# A nanobody against a bacterial Aha1-family protein

The starting design was a 118-residue nanobody whose CDR loops lay across a helical face of the target and its neighboring loops and strands. The target was a bacterial protein of the Activator of Hsp90 ATPase 1 family, or possibly one domain of it. Every structure and binding outcome described here came from computational prediction, not from measurement.

Target sequence: MIIHQEALIDASPADVYEVLTDGQKFAAATGMPARLGDREGETFSIFDGRVEGRQVELVRGERIVQAWRFGAAHPSCWDAGVYSVVRFTLAAQEGGTRFVIDHTGVPAEWLEHISGGYPTFYQQPLERYFAALARS

Starting nanobody: EVQLQESGGGLVQAGGSLRLSCAASGSISNFFVMGWYRQAPGKQREVVAVIFSGGSTKYVDSVKGRFTISRDNAKNTVYLQMNSLKPEDTAVYYCNVVKNWFTEPEEWGKGTLVTVSS

This is the structural model for those sequences.
Amino acid sequence: MIIHQEALIDASPADVYEVLTDGQKFAAATGMPARLGDREGETFSIFDGRVEGRQVELVRGERIVQAWRFGAAHPSCWDAGVYSVVRFTLAAQEGGTRFVIDHTGVPAEWLEHISGGYPTFYQQPLERYFAALARS
Amino acid sequence: EVQLQESGGGLVQAGGSLRLSCAASGSISNFFVMGWYRQAPGKQREVVAVIFSGGSTKYVDSVKGRFTISRDNAKNTVYLQMNSLKPEDTAVYYCNVVKNWFTEPEEWGKGTLVTVSS
């Protein structure tokens, strides 16, 4: 594994899964436009088009596997046909979710940048999203 | 906000060389990617070369082996060494930087004209 990170999210695995597979919820959590759904094989565009990809395997409440590429429309983009694979694993842990990120196949020049981004673009947005719901 | 200042353009004969420089103002020296782009009259802007924070580079095929991109992170400066220049390299050359791919728009310089005469 090239990138491995874990976080505890104060929400059920089913609720975390929904935010990660629903474009409106994902956009609400991240603050950035997203076109994203919950069908295997469906393409998606997240972070206002900065990441494009395809849903590879979806096991509701348990696992999300995606093919990602960065900057498809930008000159620093990945070479044609180059995709990385992201696996999100969700496991129930004492009233919440152990959220596991495994990301393989990242081009070397992007590795540190992508790894450093996960706290800001996944962990913290998810925490804020569910904290806001608990207050309402 | 980042301000970019290009320099080094001018008129040169085919086969000659030029070195472009682009200094980025500000207190931040951790740009993820810096690059050079060009636009000839009546054409779309195209990438020439990019360099990542770790030193990896990419070039458009038409300049590979002739142009070299480099960066000095301490000075927030990116360079383009252009050798064996051809008339088709004539264009306005623009500096571009991206601090953070996920959250920030790219920033562009005003451009510097390179004219290669035959």

Numbering runs sequentially along each chain, without an antibody scheme. The binder's Phe32 (CDR1) and Phe52 (CDR2) flanked target Trp110, while Trp101 and Phe102 (CDR3) reached toward target Arg50 and Phe70. At the edge, binder Lys58 formed a salt bridge with target Asp79, and framework residues Tyr37 and Val47 rested on target Pro75.

Each round made swaps in the parent, the best design up to that point, and was judged against it. Swaps always refer to the binder.

## The face around target Trp110 and His113

Round 1 tried F32Y/W101S. Phe32 had packed against target Trp110 and His113, while Trp101 had hydrogen-bonded with target Arg50 and His113 and touched Phe70, Gly71, His74 and Trp110. The pair was predicted to diminish binding sharply, and no reliable pose emerged. Losing the large indole was a plausible cause, although the added hydroxyl at 32 may also have mattered.

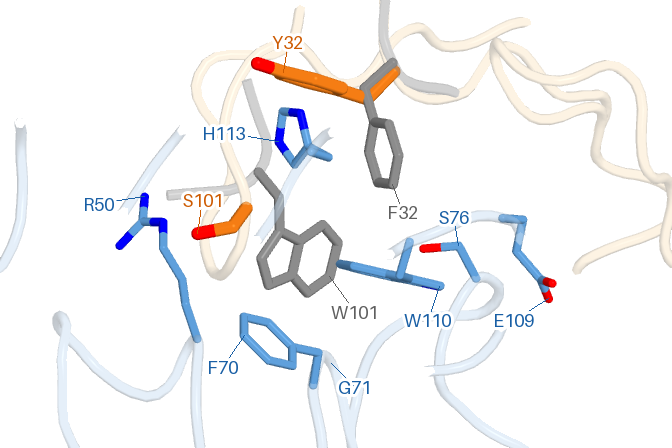
F32Y/W101S overlaid on the parent's pose near target Arg50, Phe70, Trp110 and His113, with old side chains gray, new ones orange and target residues blue. Only one of the repeated predictions is pictured each time, with dashes for its possible hydrogen bonds; only those that persist from model to model count as bonds in the text.

In round 2, F52V/E106R replaced a ring lying on target Glu109 and Trp110 and a CDR3 glutamate hydrogen-bonded to target His74. Predicted binding fell steeply, leaving the placement uncertain. Valine may have been too short to cover Trp110, or arginine a poor partner for the histidine.

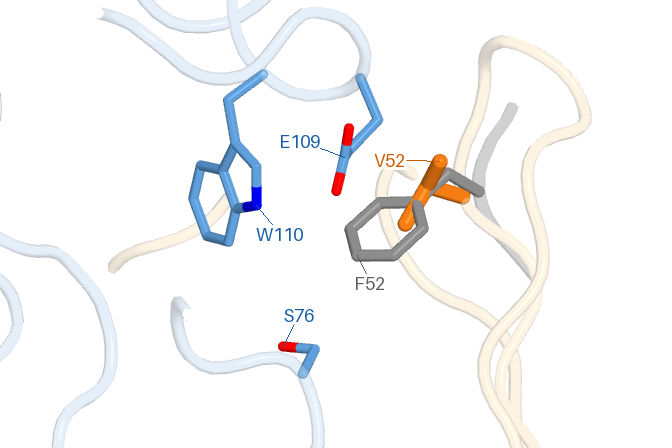
F52V overlaid on the parent's pose, with target Ser76, Glu109 and Trp110.

Round 3 enlarged two side chains with V33Y/N100Q. Val33 in CDR1 had touched target Ser76, and Asn100 in CDR3 had rested on target His113. This variant was also predicted to diminish binding greatly and could not be placed with confidence. Crowding at either site was possible.

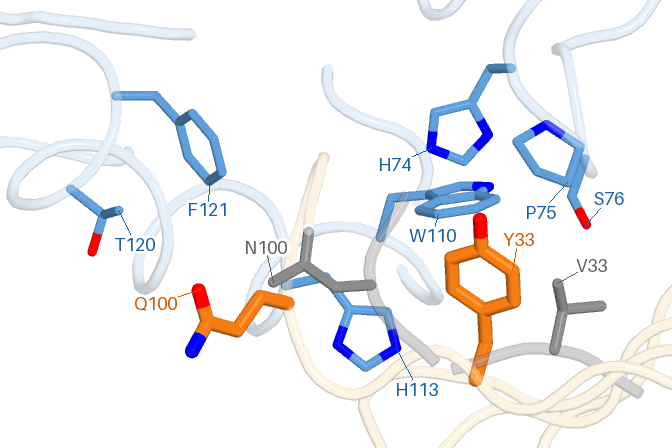
V33Y/N100Q beside target Ser76, Trp110 and His113.

F32G, in round 4, removed the ring that lay against target Trp110 and His113. That swap alone was predicted to diminish binding severely, with no dependable pose. The ring probably supplied important packing, and glycine may also have loosened CDR1.

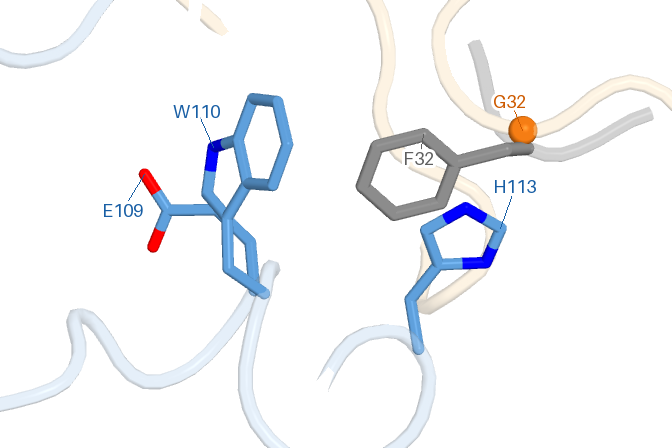
F32G overlaid on the parent's pose, with target Glu109, Trp110 and His113.

Round 5 combined F32V/E106R, changing the same ring and the glutamate that bonded to target His74. Again a large loss of binding was predicted, and the pose was unresolved. Valine likely covered less than phenylalanine, but E106R, shared with round 2, could have contributed. With none of these variants kept, the starting design remained the parent.

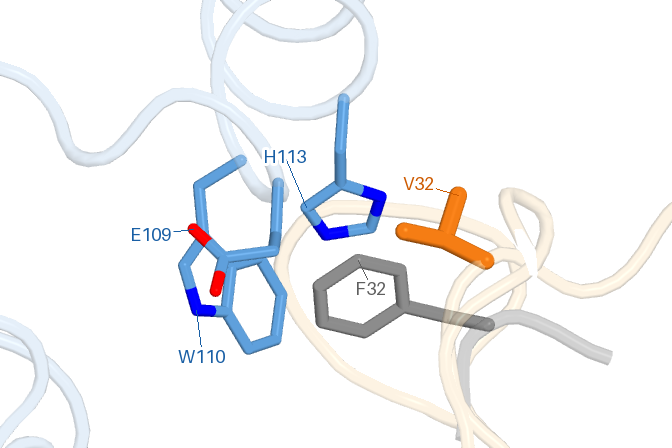
F32V near target Glu109, Trp110 and His113.

Round 6 tested F52L/K99L. Phe52 had packed on target Glu109 and Trp110, whereas Lys99 in CDR3 had only grazed target His113. Together they were predicted to boost binding, and this variant became the parent. Leu52 kept both contacts and Leu99 stayed marginal, but the nanobody shifted. Binder Phe32 and Ser56 now reached target Glu109, Ser56 through a hydrogen bond, and binder Val98 met target Pro75. The framework contacts with Pro75 disappeared, as did a backbone hydrogen bond between binder Trp101 and target Arg50. The new seating may have fitted better, though neither swap could be credited alone.

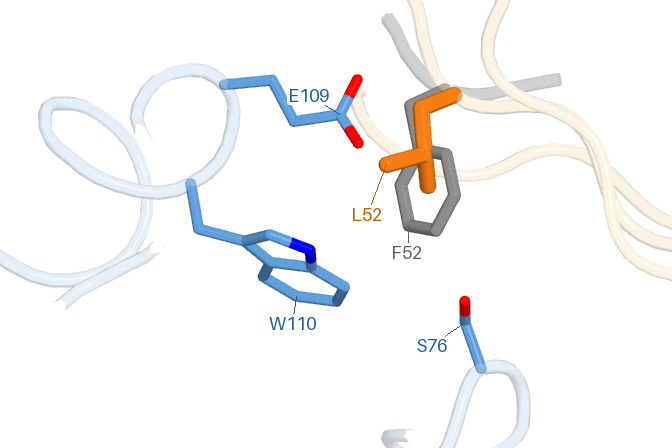
F52L beside target Ser76, Glu109 and Trp110.

## The target loop from His74 to Asp79

Round 7 made the CDR2 swap K58W. Lys58 had formed a salt bridge with target Asp79 and a hydrogen bond to the backbone of target Cys77. Tryptophan was predicted to diminish binding heavily, and no trustworthy pose was found. A bulky, neutral ring presumably could not replace a flexible, positive side chain beside the aspartate.

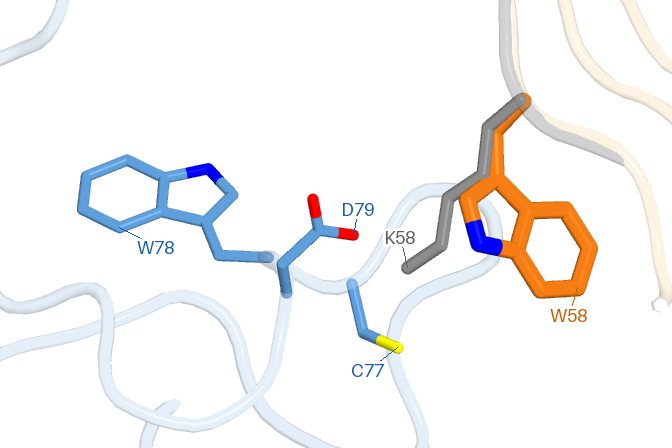
K58W overlaid on the parent's pose, with target Cys77, Trp78 and Asp79.

In round 8, S56G/V98Q altered the serine hydrogen-bonded to target Glu109 and the valine packed on target Pro75. The prediction was for much weaker binding, without a settled pose. Glycine had no hydroxyl to offer, and glutamine put a polar group near a nonpolar ring, so either could have been responsible.

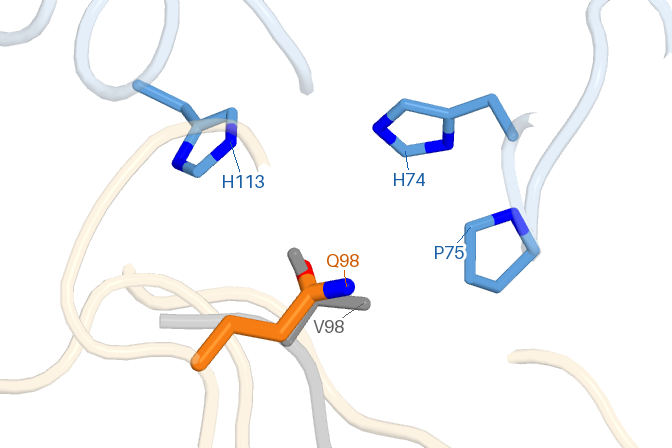
V98Q near target His74, Pro75 and His113.

K58H/L99F followed in round 9, exchanging the lysine that held target Cys77 and Asp79 and the leucine that brushed target His113. These swaps were predicted to diminish binding markedly, and the complex was poorly defined. Histidine, shorter and mostly uncharged, probably could not sustain the salt bridge, though the ring at 99 was an added unknown.

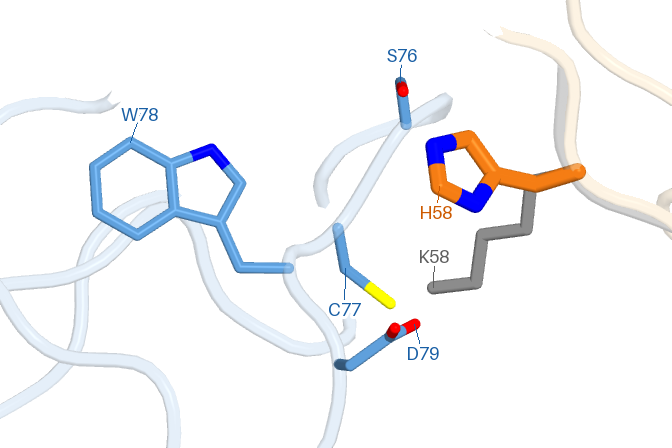
K58H overlaid on the parent's pose, with target Ser76, Cys77 and Asp79.

Round 10 tried V33Y by itself, at the valine resting on target Ser76. Predicted binding dropped far below the parent's, with no credible placement. There was probably too little room for tyrosine, which could also have accounted for round 3.

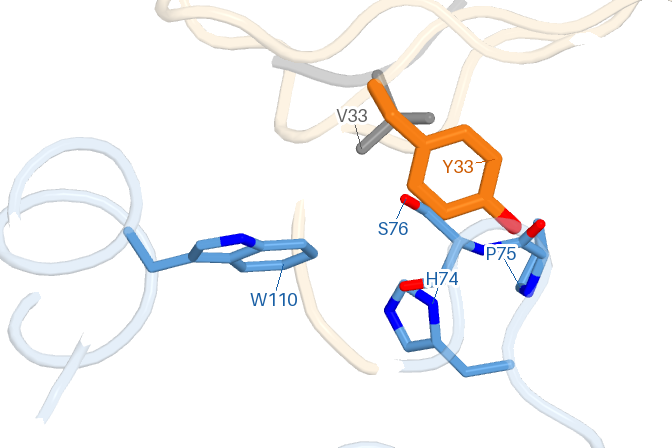
V33Y overlaid on the parent's pose, with target Pro75, Ser76 and Trp110.

## The patch around target Phe121

Round 11 introduced K58N/F102P. Lys58 still engaged target Cys77 and Asp79, and Phe102 now nestled among target Met32, Phe47, Arg50 and Phe121. The combination was predicted to diminish binding drastically and gave no convincing pose. Both a charge pair and an aromatic contact were given up, and either loss might have sufficed.

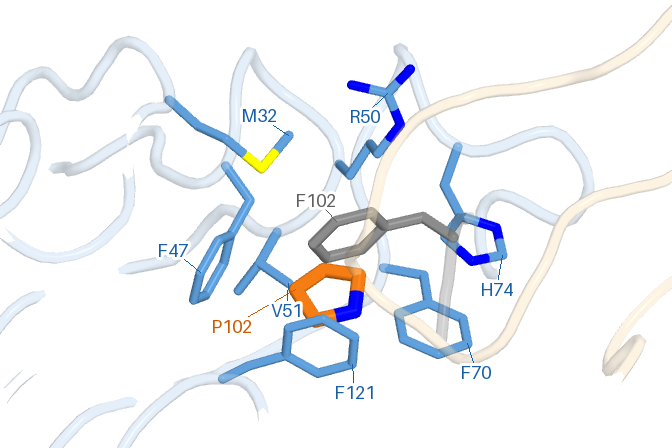
F102P among target Met32, Phe47, Arg50 and Phe121.

Round 12 used S56L/N100A. Ser56 had hydrogen-bonded to target Glu109, while Asn100 had bonded to target Thr120 and leaned on Phe121. A steep decline in binding was predicted, with the pose left in doubt. Neither new side chain could form hydrogen bonds, a likely explanation that did not distinguish between the sites.

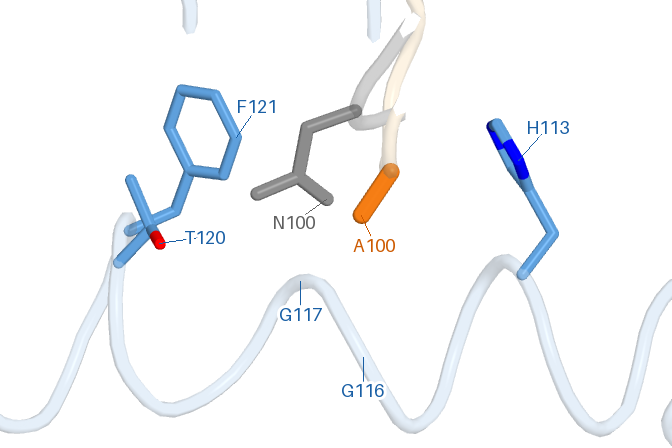
N100A near target His113, Thr120 and Phe121.

In round 13, F102P alone replaced the ring held by target Met32, Phe47, Arg50 and Phe121. It was predicted to diminish binding strongly, again without a firm pose. Proline probably left this largely hydrophobic patch uncovered, and its constrained backbone may have distorted CDR3. The round 6 design was still the parent.

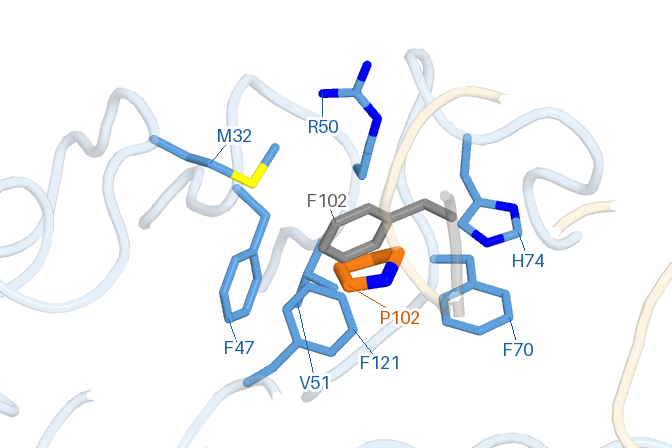
F102P on its own, with target Met32, Phe47, Arg50 and Phe121.

## Packing across CDR1, CDR2 and CDR3

Round 14 exchanged one isomer for another with L52I, where leucine had packed on target Glu109 and Trp110. The swap was predicted to diminish binding and was set aside. Ile52 kept Glu109 but lost Trp110. Isoleucine, like the valine of round 2, branches next to the backbone, a shape that may have reached the tryptophan less well.

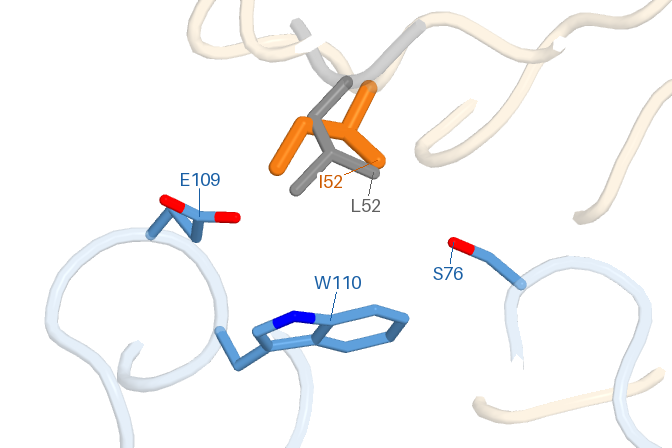
L52I beside target Ser76, Glu109 and Trp110.

Round 15 made T103Q in CDR3, where threonine now scarcely reached target Phe121. Glutamine was predicted to boost binding, giving a new parent. Gln103 packed against Phe121, suggesting that its longer side chain closed a gap while its polar tip could still meet water.

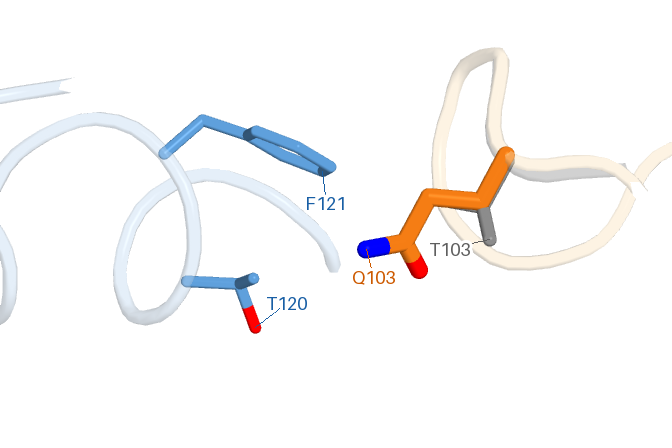
T103Q near target Thr120 and Phe121.

In round 16, V98L/P105V changed two CDR3 residues. Val98 had packed on target Pro75, and Pro105 had made no consistent contact. The pair was predicted to boost binding further and was carried forward. Leu98 only skimmed target His74 and Pro75, and Val105 made no lasting contact, so the new side chains' own contacts did not explain the gain. Elsewhere, binder Val50 picked up target Pro75, and binder Asn100 traded its bond to target Thr120 for a backbone hydrogen bond with His113. Binder Val33 left target Ser76. A small rearrangement of CDR3 may have been responsible.

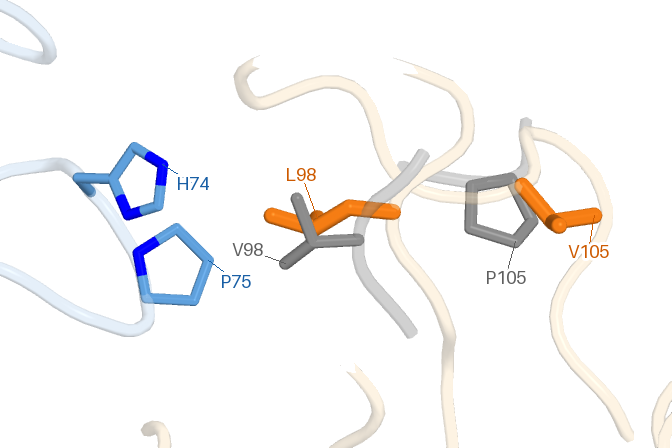
V98L/P105V with target His74 and Pro75.

Round 17 tried F32M/E104L. Phe32 had covered target Glu109, Trp110 and His113, while Glu104 in CDR3 had lightly touched target Pro75. These swaps were predicted to diminish binding, so the parent stayed. The new methionine kept the ring's partners, and Leu104 packed on Pro75. Binder Val33 gained target Ser76 and Trp110, and binder Phe102 gained target Val51, but binder Val50 lost target Pro75 and Ser76. The contacts offered no clear explanation, though flexible methionine may have packed less firmly than a ring.

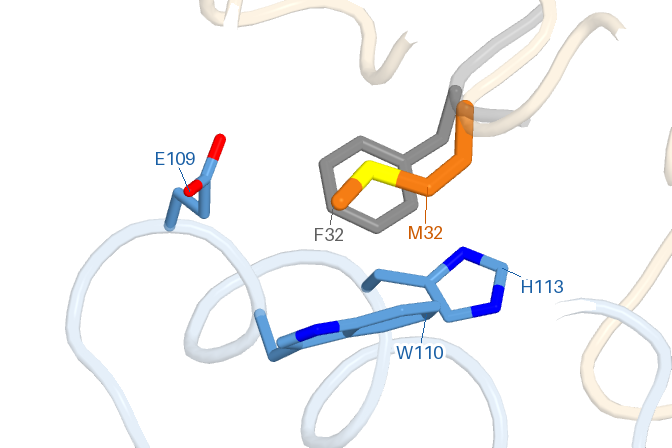
F32M near target Glu109, Trp110 and His113.

Round 18 tested L52G/F102Y. Leu52 had rested on target Glu109 and Trp110, and Phe102 on target Met32, Phe47, Arg50 and Phe121. The variant was predicted to diminish binding greatly and was dropped. Tyr102 retained those neighbors, but Gly52 barely reached Glu109. Binder Phe32 lost target Glu109 and Trp110, and binder Val50 lost target Pro75, despite new contacts from binder Val33 and Tyr37. The gap at 52 seemed the likelier cause, although a cost from the tyrosine hydroxyl could not be excluded.

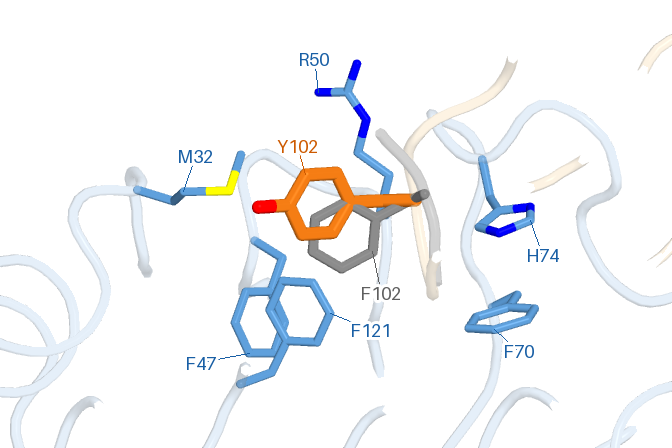
F102Y among target Met32, Phe47, Arg50 and Phe121.

## What the target wants from a binder

The best design came from round 16 and carried F52L/V98L/K99L/T103Q/P105V. It was predicted to bind far better than the start, with a confidently modelled interface.

Final nanobody: EVQLQESGGGLVQAGGSLRLSCAASGSISNFFVMGWYRQAPGKQREVVAVILSGGSTKYVDSVKGRFTISRDNAKNTVYLQMNSLKPEDTAVYYCNVLLNWFQEVEEWGKGTLVTVSS

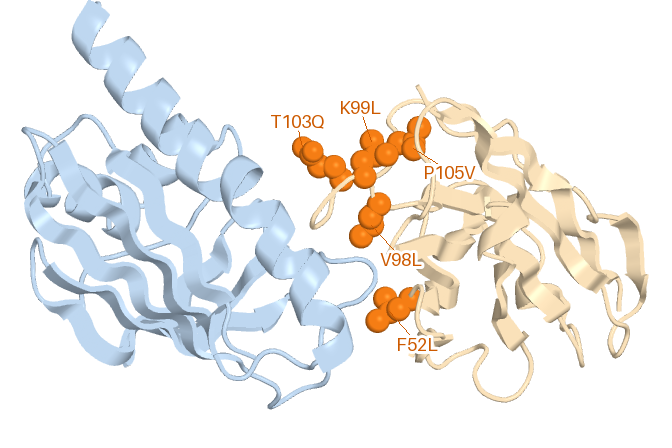
The final complex, with the target pale blue, the binder pale orange and side chains that differ from the start as orange spheres.

The predictions favored large hydrophobic side chains at the CDR3 tip. Binder Trp101, never swapped alone, ended up among target Trp68, Phe70, His113, Ile114, Gly117, Tyr118, Phe121 and Tyr122, with hydrogen bonds to His74, His113 and Ile114. Next to it, the favored choices were an aromatic ring at 102 for the patch around target Met32 and Phe47, and glutamine at 103, long enough to reach target Phe121. Around target Trp110, they were phenylalanine at binder position 32 and leucine at 52.

Polar contacts completed the modelled interface: binder Lys58 with target Asp79, binder Ser56 with target Glu109, and binder Asn100 with target His113. Positive charge at 58 appeared especially worth keeping, whereas 56 and 100 were only changed in pairs, as were 98, 99 and 105. The predictions argued against glycine at 32, tyrosine at 33, isoleucine or much smaller residues at 52, uncharged replacements at 58, and proline at 102.